# Fitting a minibinder to the helices of a CsoR family regulator

How does a small protein grip a surface where oily side chains lie among charged ones? Covering leucine, valine and phenylalanine releases water, but burying a nearby lysine or glutamate without a partner is costly. Helices of our target, a CsoR family transcriptional regulator from candidate-phyla bacteria, pose this problem to a 68-residue minibinder.

Target sequence: MLHSDPTTHHTLVLNLKKIQGMIRKIDTLIKEGTYCGDIVQQINATIGLLKKMNTTLLKSHLMTCGKDKLSSPEKAESFVQEFLRLTDLNKK

Starting binder: SKLKIIIKMLMESMIEYLAVLDELLENEADGGGGEFDEEIDEIFQEILEELEERLRALLKELKKEAKQ

None of these binders has been made or tested; all structures and binding effects are predictions. Each trial mutates the working design, the best binder so far, and its mutations are dropped unless we say they are kept. Mutated residues always belong to the binder, and the partners they touch to the target.

## The charged rim and oily centre

Trial 1. Binder E26 forms a salt bridge with target K52, while L55 rests on V80 and A66 on P73. Would E26D/L55N/A66V leave binding unaffected?

Result: No, predicted binding drops sharply. D26 and V66 keep their partners, but N55 only grazes target F83 and L84. A polar amide probably suits this oily patch poorly.

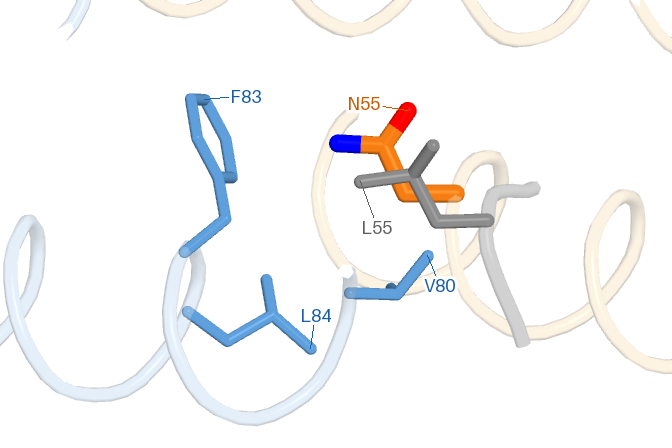
L55N beside target V80, F83 and L84, with the old side chain gray, the new one orange and target residues blue. The close-ups each come from a single predicted structure, whose polar contacts are dashed; some don't hold up in repeat predictions, and the text doesn't count them.

Trial 2. Binder L10 brushes target L70 and V80, and E26 pairs with K52. Say we introduce L10M/E26K: gain, loss or no real change?

Result: No real change is predicted. The binder docks differently, however, with neither new residue in lasting contact, so this says little about the original site.

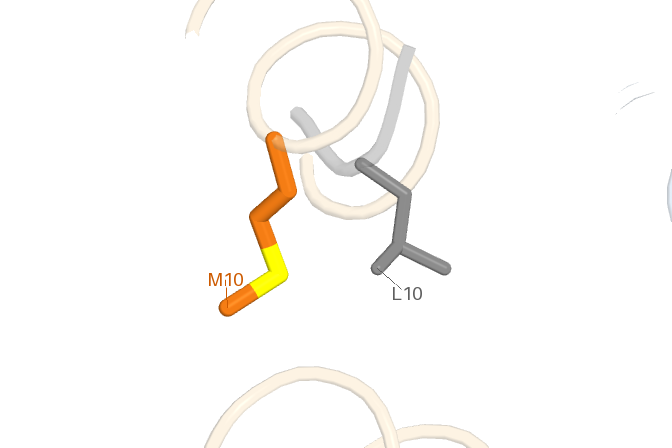
L10M, with the old binder laid onto the new pose and no target residue close enough to draw.

Trial 3. Binder Y17 lies against target F83, L84 and T87, L48 meets K91, and L10 skims L70 and V80. Does L10F/Y17F/L48V make the association less stable?

Result: Yes, much less stable in the prediction. No reliable pose emerges, so contacts cannot explain why.

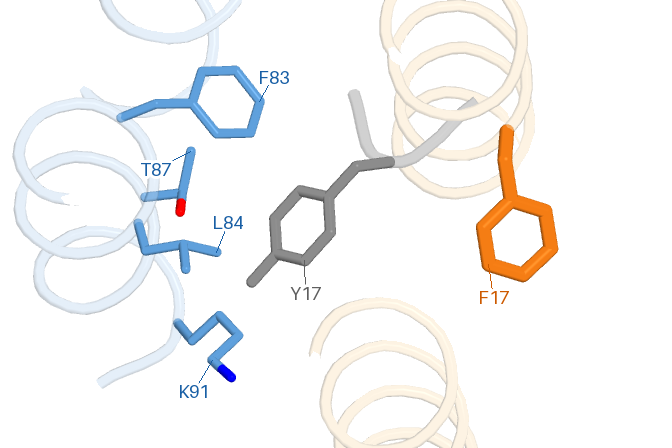
Y17F laid onto the earlier pose, near target F83, L84, T87 and K91.

Trial 4. Binder L59 covers target A76, E77 and V80, while E26 pairs with K52 and A66 meets P73. Is E26R/L59F/A66M affinity-enhancing, reducing or neutral?

Result: Neutral, as computed. The binder again adopts another pose, where none of the three holds a steady contact.

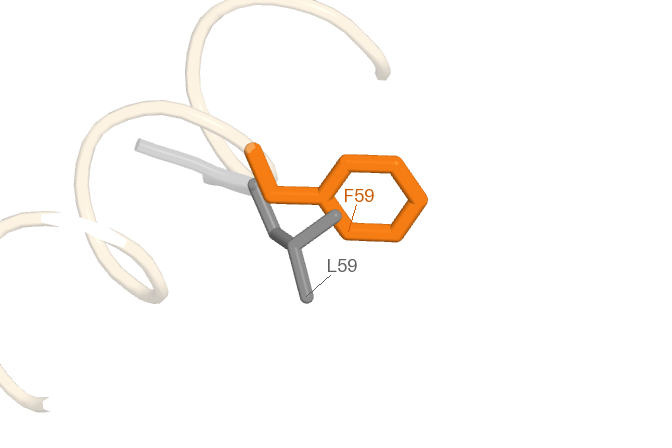
L59F, with the old binder laid onto the new pose and no target residue within drawing range.

Trial 5. Binder E52 leans on target L84, which Y17 touches along with F83 and T87. What is the expected effect of Y17F/E52R?

Result: Essentially none is expected. F17 retains F83 and T87, while R52 reaches D88 and hydrogen-bonds to T87 and the backbone there. Packing lost elsewhere on the binder's first helix may offset these bonds.

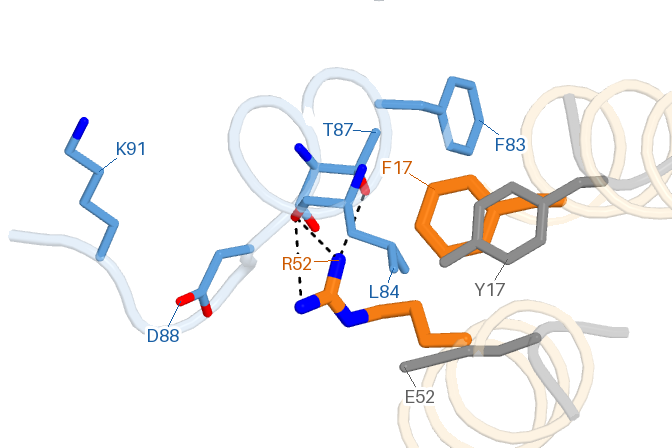
E52R and Y17F with target F83, L84, T87, D88 and K91.

Trial 6. Binder L25 lies across target K51 and K52, and L10 is just within reach of L70 and V80. How does binding shift, if at all, with L10W/L25D?

Result: Predicted binding shifts far downward, leaving no trustworthy pose. Bulky tryptophan or the loss of leucine packing could be responsible.

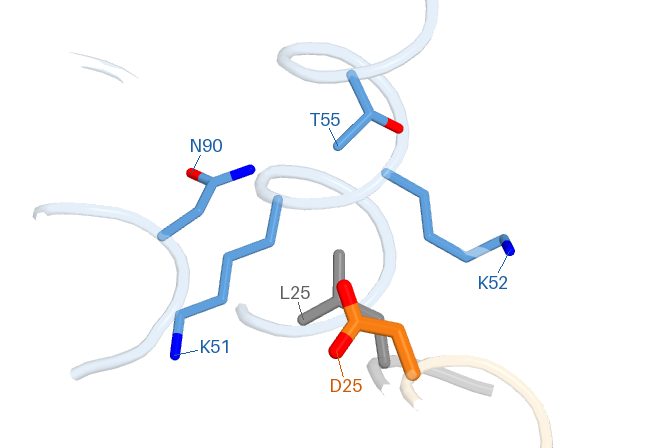
L25D laid onto the earlier pose, near target K51, K52, T55 and N90.

## The target's loop and the lysine patch

Trial 7. Binder I7 touches L70 in the target's loop, and E52 touches L84. Is it true that I7Y/E52R leaves binding unaffected?

Result: No, predicted binding rises, and both mutations are kept. In a shifted pose, Y7 spreads over target L70, S71, S72 and A76, while R52 keeps L84 and hydrogen-bonds to T87. The broad ring plausibly covers the loop better, though neither mutation is tested alone.

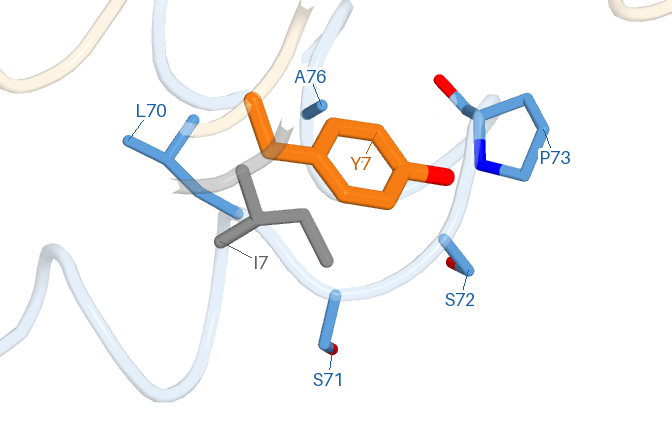
I7Y against target L70, S71, S72, P73 and A76.

Trial 8. Binder D22 now forms salt bridges with target K52 and K59, E28 touches G48, and binder L62 meets P73. Say we make D22K/E28N/L62E: gain, loss or no real change?

Result: A large predicted loss. The binder relocates, K22 and E62 make no steady contact, and N28 meets target L2 and S60. Placing a lysine between two others may repel the binder from its former position.

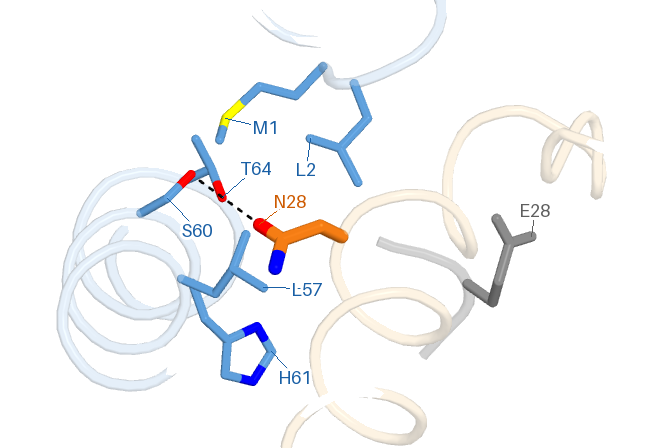
E28N near target L2 and S60, with the old binder laid onto the new pose.

Trial 9. Binder Y7 covers the target's loop, and L25 lies on K51 and K52. Does Y7Q/L25D destabilize the association?

Result: Yes, the modelled association is far weaker. Q7 hydrogen-bonds to the backbone of target L70 and S71 but misses S72 and A76, and D25 stays against the lysines without a salt bridge. Polar contacts apparently fail to replace the lost nonpolar surface.

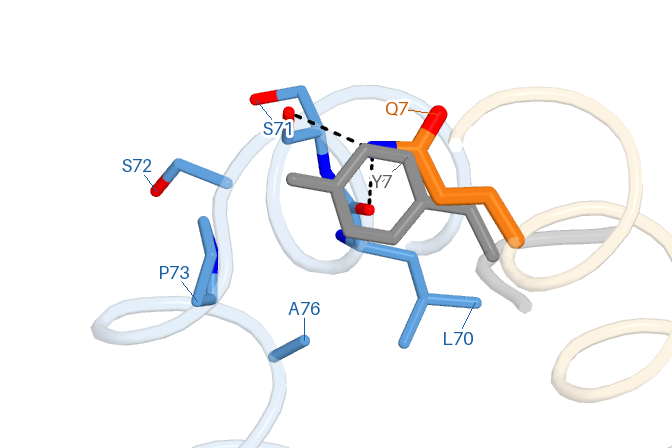
Y7Q beside target L70, S71, S72 and A76.

Trial 10. Binder K63 forms a salt bridge with target E77, and A66 sits on P73. Would you call K63L/A66N affinity-enhancing, reducing or neutral?

Result: Predicted to be neutral. L63 still touches E77 without the charge pair, and N66 stays on P73. The bridge may be worth little, as is common when water competes for charges.

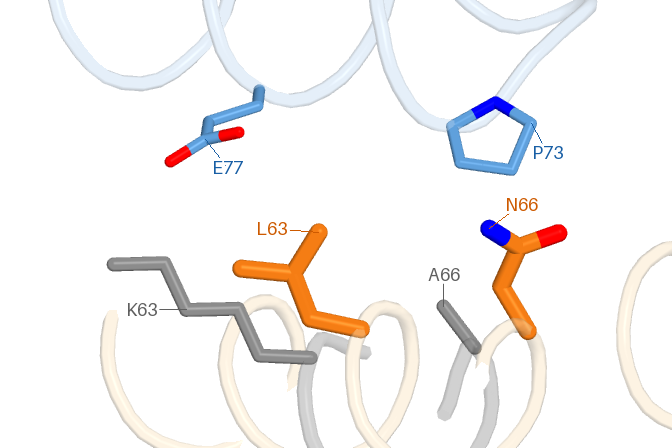
K63L and A66N with target P73 and E77.

## Along the target's helices

Trial 11. Binder M11 nestles against target L62, G66 and L70, F36 against I47, G48 and K51, and L48 against T87. In short, what should we expect from M11Y/F36G/L48I?

Result: No real effect on binding is expected. Y11 keeps target L62 and L70, G36 loses contact, and I48 only brushes L89. New hydrogen bonds from binder Y17 and D22 may compensate.

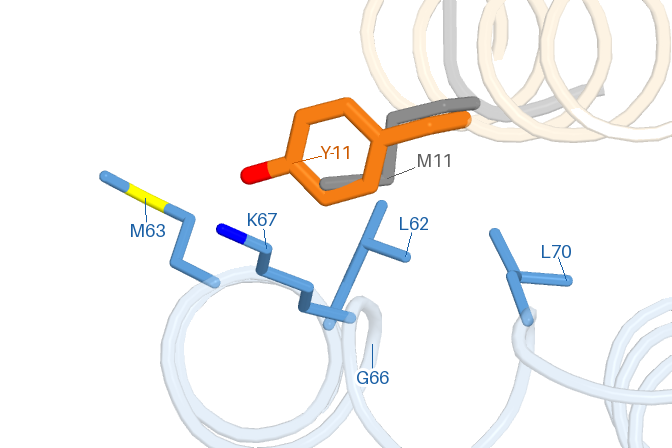
M11Y among target L62, M63, G66, K67 and L70.

Trial 12. Binder E28, L51 and L62 touch target G48, F83 and P73 respectively. Which way, if any, does E28H/L51V/L62F move binding?

Result: Steeply downward in the prediction. H28 and V51 lose contact, while F62 spreads over target S72, P73 and A76, and binder Y7 leaves S71, S72 and A76. The two rings may compete for the same space.

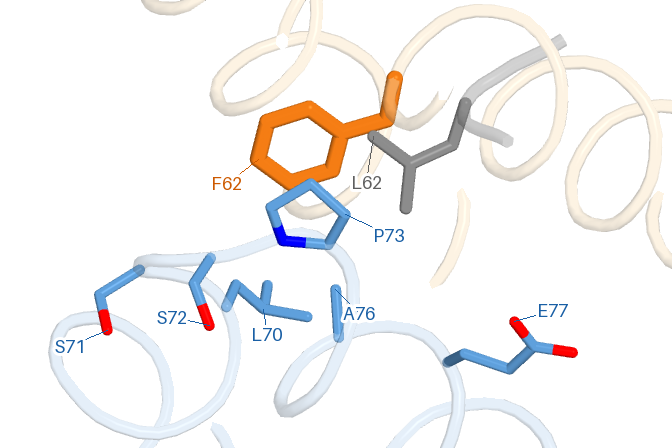
L62F near target S71, S72, P73 and A76.

Trial 13. Binder L55 covers target V80, F83 and L84, R52 engages L84 and T87, and A29 skims K18 and L49. Would A29D/R52L/L55V leave binding as it is?

Result: No, predicted binding falls greatly. D29 has no steady partner, L52 and V55 hardly reach the target, and the bond from position 52 to T87 disappears. Being hydrophobic seems insufficient when a side chain is too short.

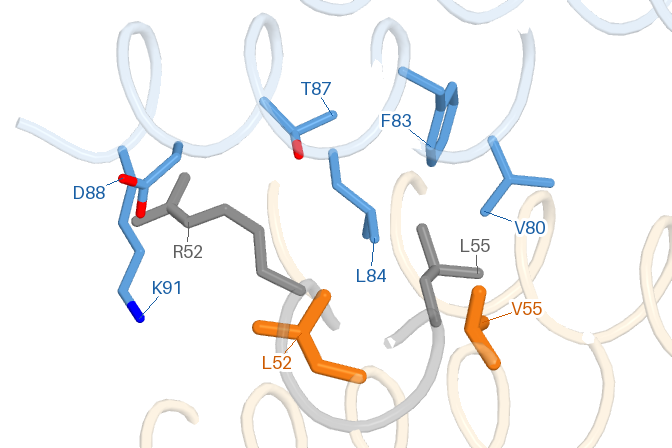
R52L and L55V facing target V80, F83, L84 and T87.

Trial 14. Binder L18 fits among target L58, K59 and F83, and F44 rests on K51. Suppose we build L18Y/F44Y: gain, loss or no real change?

Result: A large computed loss. Y18 trades K59 for target T55, and Y44 makes only glancing contacts. Tyrosine may be too large or polar for the leucine's niche, although Y44 could contribute too.

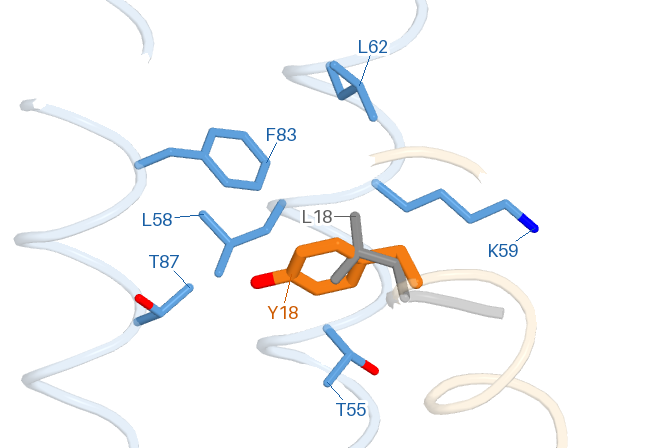
L18Y among target T55, L58, K59 and F83.

Trial 15. Binder L21 grazes target T55, E28 touches G48, and K63 pairs with E77. Does L21Q/E28M/K63R make the association less stable?

Result: No, it is predicted to become more stable, and all three join the working design. M28 lies across target N44, I47 and G48, and binder A29 settles onto G48 and L49. R63 keeps the salt bridge, while Q21 makes only light contacts. Flexible, uncharged methionine may suit the shallow surface that glycine leaves, but its share is not isolated.

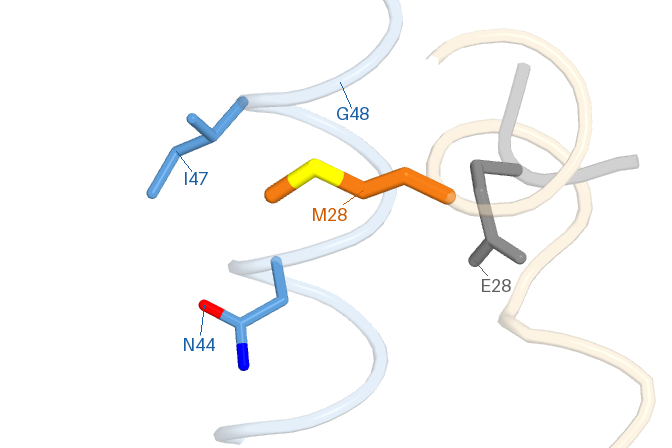
E28M against target N44, I47 and G48, with the old binder laid onto the new pose.

## The contact face of the binder's first helix

Trial 16. Binder L3 brushes target P73, M11 touches L62, G66 and L70, and L25 covers K51 and K52. Is L3A/M11Y/L25A affinity-enhancing, reducing or neutral?

Result: Strongly reducing, as modelled. A3 meets target S71, Y11 moves toward K59 and M63, and A25 loses contact. Binder D22 also loses its bridge to K59, so a looser hold on the lysines is a likely cause.

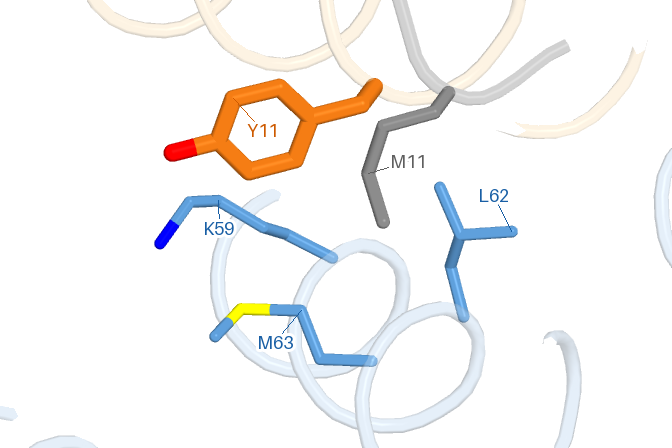
M11Y near target K59, L62 and M63, with the old binder laid onto the new pose.

Trial 17. Binder L3 skims target P73, L18 sits among L58, K59 and F83, and L59 covers E77, V80 and Q81. What effect would you expect from L3D/L18Y/L59I?

Result: Binding is expected to diminish greatly. There is no dependable pose to inspect, though a second loss involving L18Y adds to the suspicion against it.

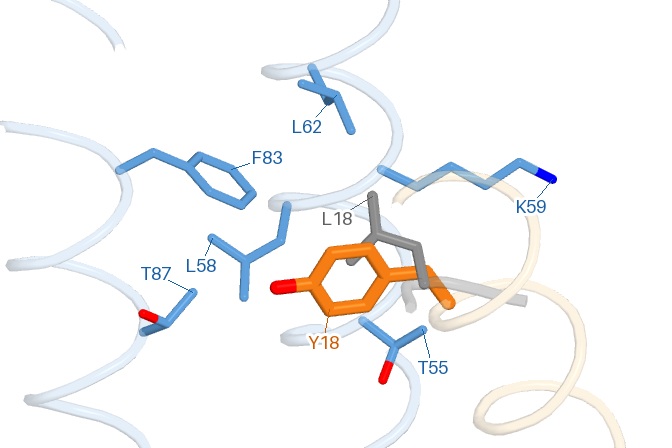
L18Y with target T55, L58, K59 and F83.

Trial 18. Binder M11 contacts target L62, G66 and L70, and L25 contacts K51 and K52. How does binding shift, if at all, with M11Y/L25M?

Result: Predicted binding shifts far downward. Y11 exchanges G66 for target K67, M25 keeps both lysines, and binder E49 loses a salt bridge to K91. These modest changes do not readily explain the drop, especially as trial 11 tolerates M11Y.

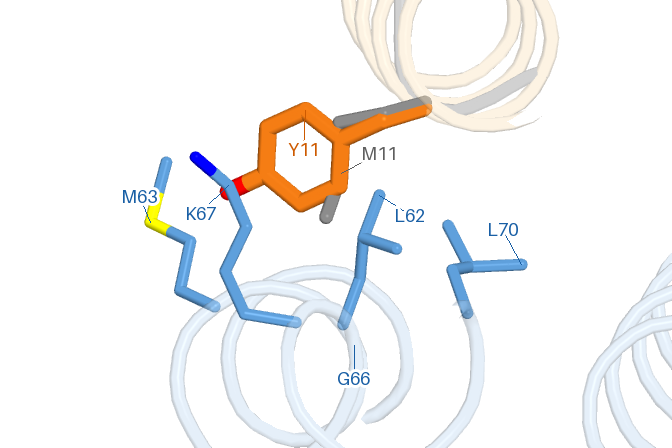
M11Y beside target L62, G66, K67 and L70.

Trial 19. Binder Y7 covers the target's loop and now hydrogen-bonds to the S72 backbone, while L25 rests on K51 and K52. Would Y7M/L25A leave binding unaffected?

Result: No, predicted binding drops, though less steeply than in the previous trial. M7 keeps target S71, S72 and A76 but loses L70 and the hydrogen bond, and A25 still touches both lysines. Both replacements probably cover less surface.

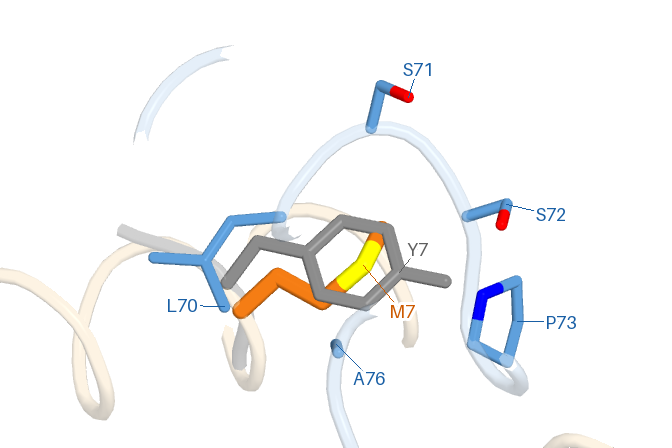
Y7M against target L70, S71, S72 and A76.

## The whole interface

The best design comes from trial 15 and carries I7Y/L21Q/E28M/E52R/K63R. It is predicted to bind far better than the starting binder.

Final sequence: SKLKIIYKMLMESMIEYLAVQDELLENMADGGGGEFDEEIDEIFQEILEELRERLRALLKELRKEAKQ

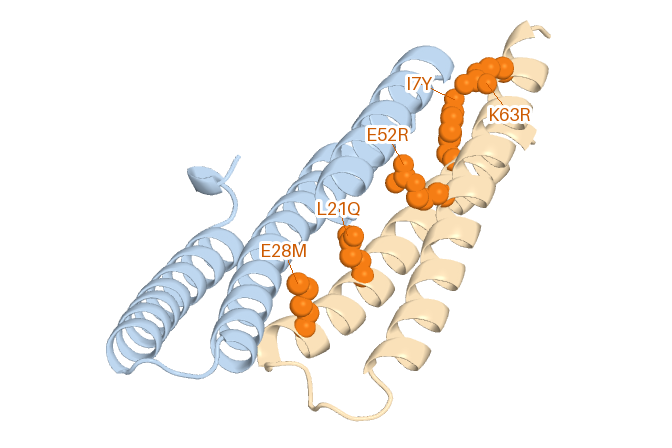
The final complex, with the target pale blue, the binder pale orange and side chains that differ from the start as orange spheres.

What does this target want? The predictions favor a hydrophobic core in which binder M11, M14, Y17, L18, L55 and L59 cover the target's stretch from L58 to T87. At the ends, they favor tyrosine at binder position 7 against the loop and methionine at 28 over target G48. Along the rim, binder D22 and E26 meet target lysines, R52 engages T87 and D88, and R63 pairs with E77, although a charge at 63 appears dispensable.

Because mutations always come in groups, the warnings are inferences. The predictions favor keeping leucine at binder positions 18, 25, 55 and 62, since every variant that replaces one fares worse. They argue against a positive charge at 22, short or polar side chains at 25 and 55, tyrosine at 18, and a ring at 62 that could crowd Y7 off the target's loop.